The target was a killing trait domain-containing protein from Burkholderia, possibly a single domain of it: MSITNAQIQGIAAPRPLVEALEALNSSTLTADAIAQLQVSTEEKNAMLAVLNSTATRVGINSMSISLPVKSVLLAIAGV

The starting design was a minibinder of 70 residues: SAISKSALRDLGVDADGVFLSDEREDNFLDNVINYMLELRDEDPALFKKYKAIFEKYPDEFADVLKEINA

Every structure and outcome you will meet here was computed rather than measured.

The site combined a target stretch from A6 to P14, rich in small residues, with a hydrophobic patch around L67 and P68, bordered by polar R57, N61, K70 and S71. The binder's L11, V32, Y35 and Y50 surrounded target L67, while its V13, V18, L20 and F28 lay against target A12.

## Position 39

The L39->R variant was predicted to bind far more weakly than the starting design. L39, in helix 2, had only grazed target N61, and with arginine the binder found no reliable placement. Perhaps a positive charge was unwelcome near target R57, or the leucine supported the binder's fold.

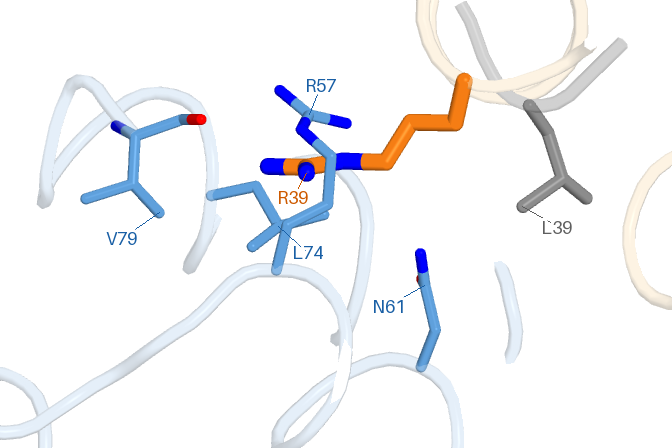
L39->R is overlaid on the earlier pose near target R57, N61, L74 and V79, with the old side chain gray, the new one orange and target residues blue. In every panel, a dashed line is a polar contact in that particular model; the text goes by what most predictions agree on, which may be fewer bonds.

## Positions 12, 18 and 46

On this prediction, G12->Y + V18->Y + L46->S would make binding much weaker. In the loop, G12 had skimmed target S66 and V18 had rested on target A12 and A13, while L46 in helix 3 had met target N61. No convincing complex emerged. Crowding by the tyrosines and lost leucine packing were both plausible causes.

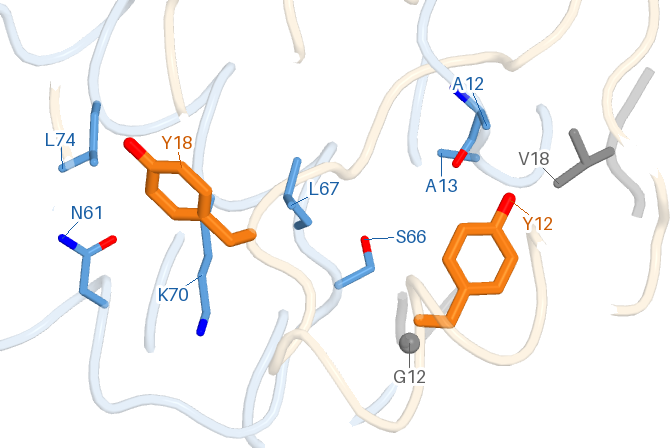
V18->Y and G12->Y are overlaid on the earlier pose, with target residues including A12, A13 and S66.

## Positions 20 and 32

L20->I + V32->W appeared highly detrimental to predicted binding. L20 had touched target A12, and V32, in helix 2, target L67. The variant's placement was uncertain. Tryptophan may have overfilled a space suited to valine, though the isoleucine could also have contributed.

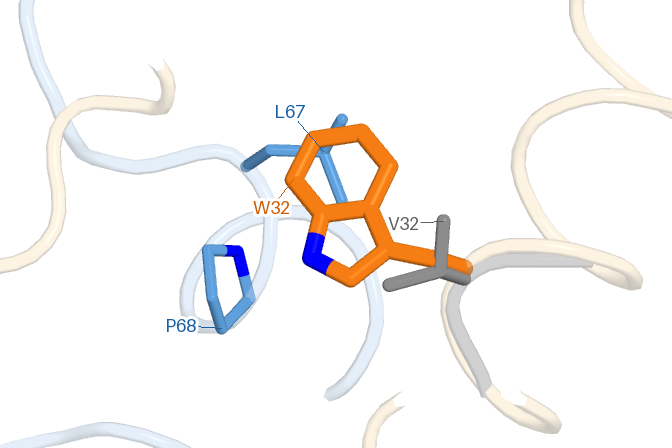
V32->W is overlaid on the earlier pose beside target L67 and P68.

## Positions 20 and 24

The L20->E + R24->E variant was modelled as the weaker binder. E20 let go of target A12, and E24 only brushed target Q9 and G10, where arginine had packed. Removing a positive charge near target R15 sounds helpful, but no salt bridge resulted. New contacts from binder A15 and F19 evidently did not compensate.

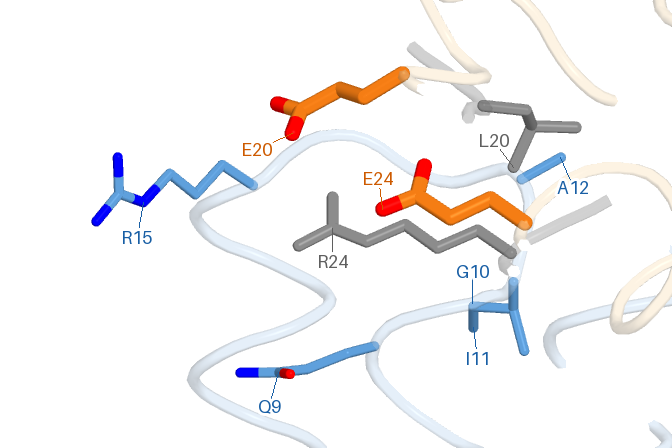
R24->E and L20->E are shown with target Q9, G10, I11, A12 and R15.

## Position 17

By the model's reckoning, G17->S bound more strongly and became the current lead. This loop glycine had hovered at the edge of target A13, P14 and R15. Serine settled against P14, as did binder V18. A small side chain probably gave the proline ring something to rest on, and may have steadied the loop.

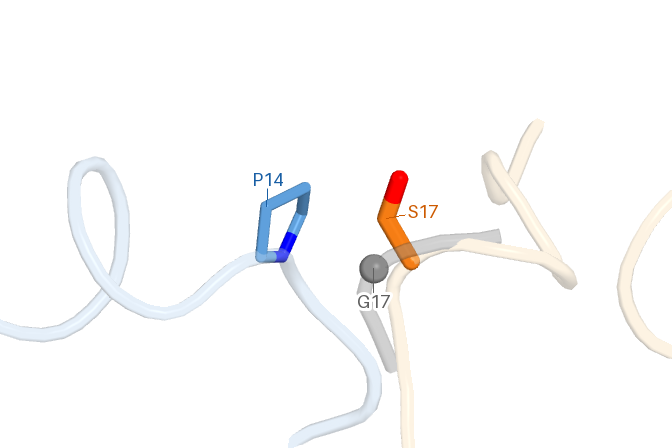
G17->S is shown beside target P14.

## Positions 46 and 50

L46->K + Y50->Q raised a flag for a large predicted affinity loss. In helix 3, L46 had lain against target N61, while Y50 had covered target L67 and hydrogen-bonded to K70. No dependable pose remained. Flexible polar side chains were probably poor substitutes for that greasy surface, although their effects could not be separated.

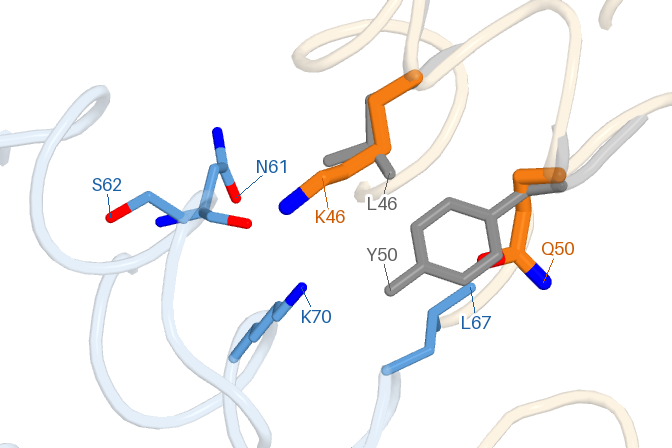
L46->K and Y50->Q are overlaid on the earlier pose near target N61, S62, L67 and K70.

## Positions 27 and 50

With N27->H + Y50->H, the predicted interaction suffered. H27 in helix 2 reached target A6, and binder N31 gained hydrogen bonds to the target backbone. But H50, though still on target L67, lost the bond to K70, perhaps because histidine is shorter than tyrosine. Binder S17 also left target P14.

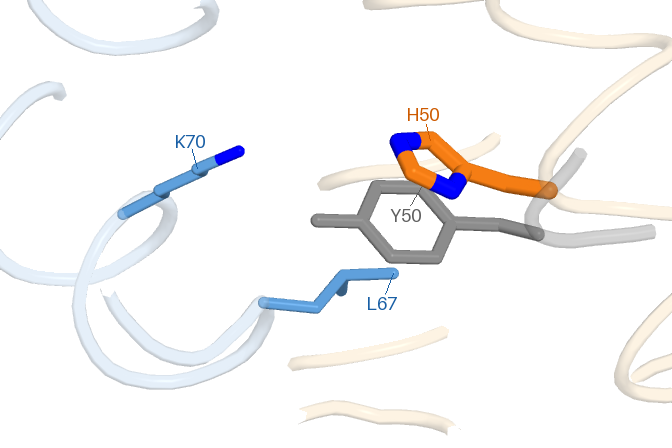
Y50->H is shown with target L67 and K70.

## Positions 17 and 54

S17->H + F54->L was predicted to strengthen binding, and both swaps joined the current lead. H17 lay against target P14 as serine had, while position 54 in helix 3 gave up its faint touch on target L67. Elsewhere, binder R24 gained a hydrogen bond to the backbone of target I11. Neither swap could be credited alone.

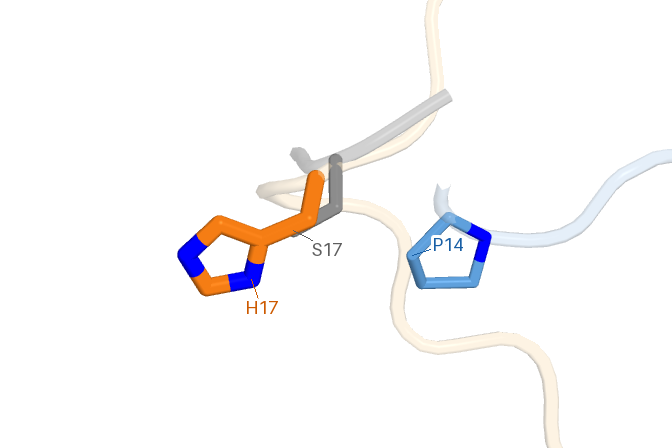
S17->H is shown beside target P14.

## Position 48

K48->A appeared inconsequential for predicted binding and was not kept. Neither lysine nor alanine at this helix 3 position held any lasting contact with the target, which probably explains the indifference.

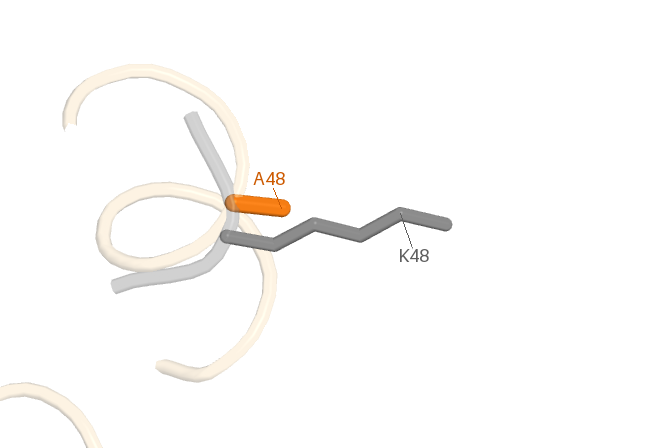
K48->A is shown with no target residue close enough to be drawn.

## Positions 27, 28 and 35

Built from the current lead, N27->L + F28->N + Y35->Q was much the weaker binder in the model. N27 had touched target G10, and F28 had bridged target A12 and P68. Y35 had hydrogen-bonded to target N61 while lying across L67, K70 and S71. The variant could not be placed with confidence, plausibly because two broad aromatic surfaces had gone.

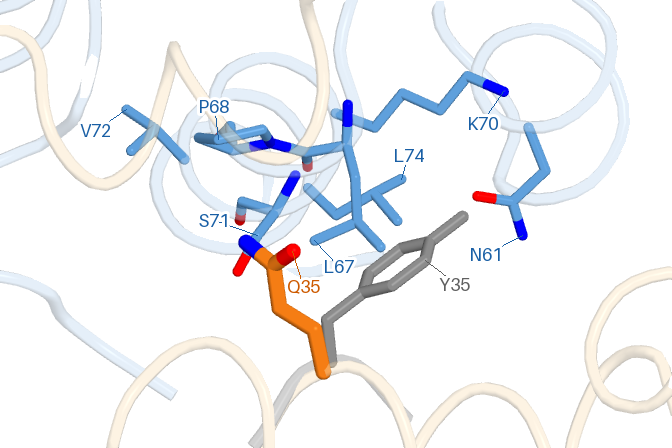
Y35->Q is overlaid on the earlier pose, with target residues including N61, L67, K70 and S71.

## Positions 11 and 17

By the model's reckoning, L11->Q + H17->M fell far short of the current lead. L11, in helix 1, had held target L67 through both packing and a backbone-to-backbone hydrogen bond, and H17 had touched target P14. No trustworthy pose was found. Glutamine can make the same backbone bond, so lost hydrophobic packing was one suspect, alongside the methionine.

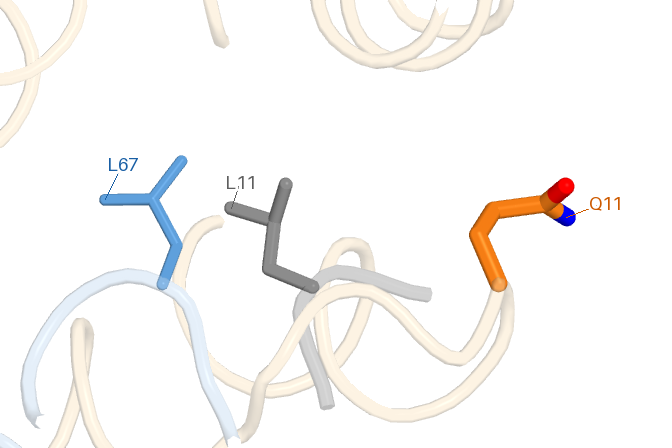
L11->Q is overlaid on the earlier pose beside target L67.

## Position 24

R24->E, this time alone, was flagged for a large predicted affinity loss. Arginine had lain on target G10 and donated a hydrogen bond to the backbone of I11. Glutamate, shorter and unable to donate that bond, scarcely reached either. Binder H17 also slipped from target P14 to A12, and binder V18 left target A12 and A13, suggesting that the damage spread into the loop.

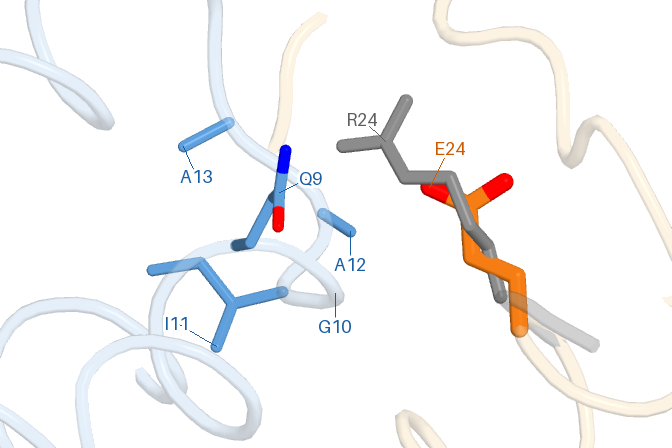
R24->E is shown with target Q9, G10, I11, A12 and A13.

## Positions 24, 28 and 31

The modelled interaction suffered badly with R24->E + F28->I + N31->F. E24 touched target G10 without bonding to I11, and I28 traded target A12 and P68 for G10 and I11. F31 reached target M1, I3 and Q7, where asparagine had merely grazed S71. Since R24->E had done great harm alone, the other swaps were hard to judge, but they did not rescue it.

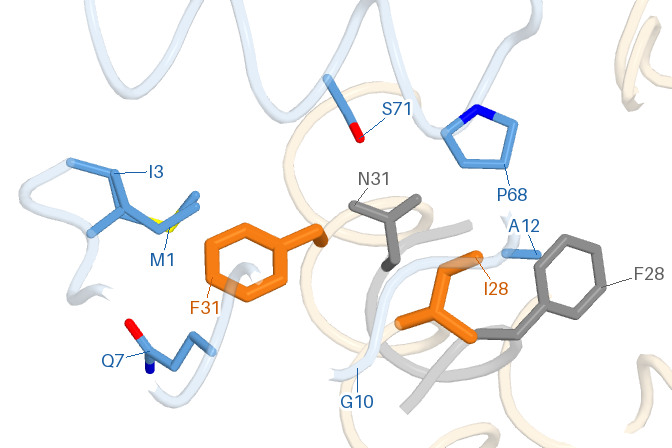
N31->F and F28->I are shown with target residues including M1, I3, Q7, G10, A12 and P68.

## Positions 33, 38 and 51

On this prediction, I33->M + E38->G + K51->R made binding stronger, and all were carried into the current lead. Positions 33 and 51 stayed clear of the target. In helix 2, E38's salt bridge with target R57 gave way to a hydrogen bond from the backbone of G38.

Binder N27 moved from target G10 to A6, bonding to its backbone. Binder R24 gained target Q9 but lost its bond to I11, and binder H17 left target P14. The binder may have seated itself differently, but the contacts did not single out a responsible swap.

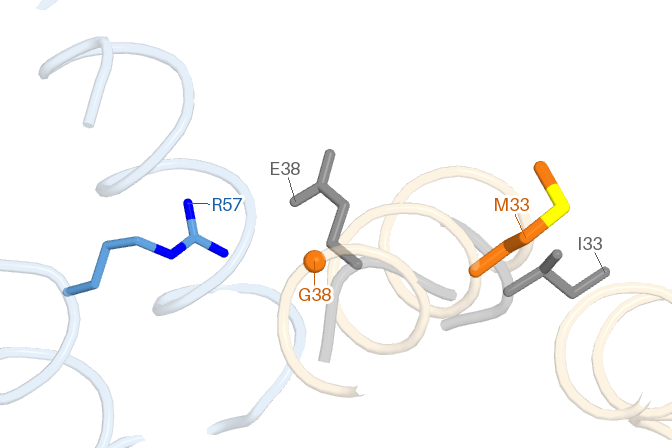
E38->G and I33->M are shown with target R57.

## Positions 24, 28 and 42

R24->K + F28->A + E42->D appeared severely detrimental to predicted binding. R24 had touched target Q9, F28 had spanned target G10, A12 and P68, and E42 had lain against target R57. Every swap shortened a helix 2 side chain, and the pose became unreliable. Losing the ring was the most drastic change, though it was not tested alone.

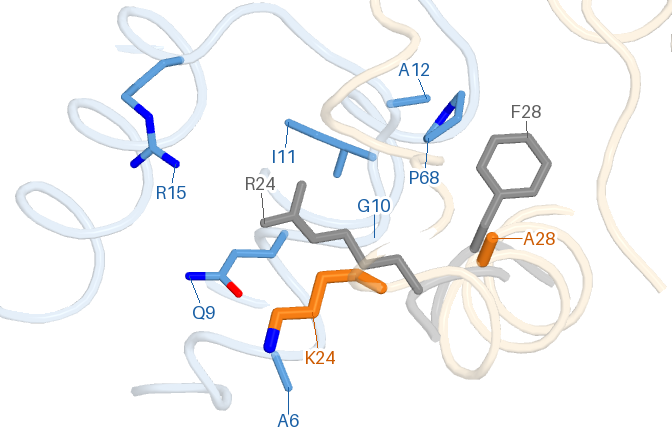
R24->K and F28->A are overlaid on the earlier pose, with target residues including Q9, G10, A12 and P68.

## Position 38

The G38->K variant was predicted to be weaker than the current lead. Lysine put a positive charge beside target R57, and the backbone hydrogen bond disappeared, so repulsion was a likely cause. Binder N27 also lost target A6. Binder H17 and R24 recovered their contacts with target P14 and I11, respectively, which apparently was not enough.

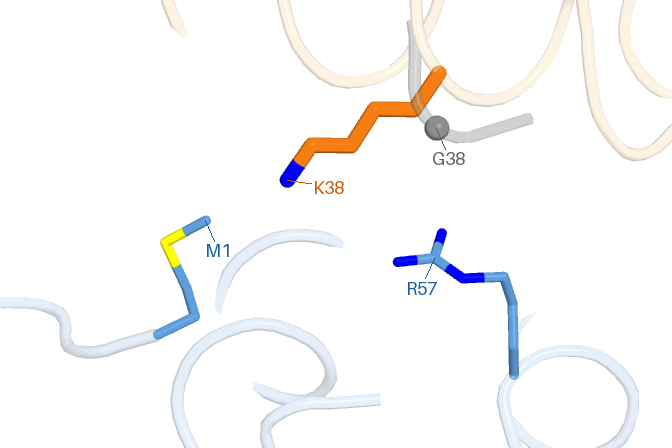
G38->K is shown with target M1 and R57.

## What this target wants

The best design overall carried G17->H + I33->M + E38->G + K51->R + F54->L. It was predicted to bind far better than the start, with a confidently modelled interface: SAISKSALRDLGVDADHVFLSDEREDNFLDNVMNYMLGLRDEDPALFKKYRAILEKYPDEFADVLKEINA

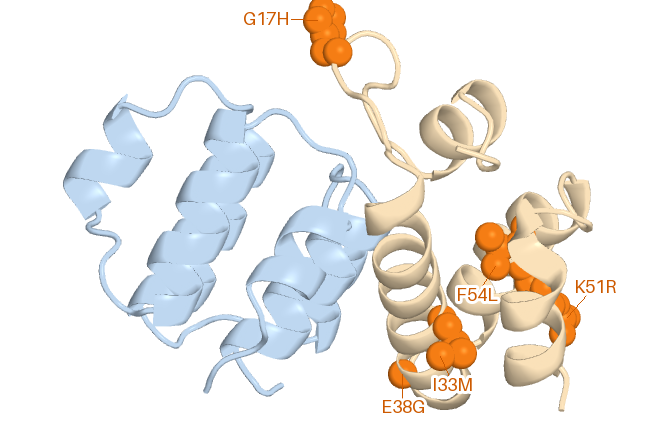
The final complex is shown with the target pale blue, the binder pale orange and side chains that differ from the start as orange spheres.

The predictions favored a hydrophobic collar around target L67, made from binder L11, V32, Y35 and Y50. The tyrosines also hydrogen-bonded to target N61 and K70, with binder L46 backing onto N61. Binder F28 bridged target A12 and P68, and the compact V13 and V18 covered the target's loop. Variants that made these positions polar or much bulkier fared poorly, although such swaps always came in combinations.

Along the target's A6 to G10 stretch, the favored design offered a long arginine at binder position 24 and asparagines at 27 and 31 that bonded to the target backbone. At binder position 17, serine beat glycine, and histidine was accommodated. Near target R57, the predictions favored binder G38 and E42, and argued against positive charge at 38 or 39. The clearest single swaps to avoid were R24->E, L39->R and G38->K.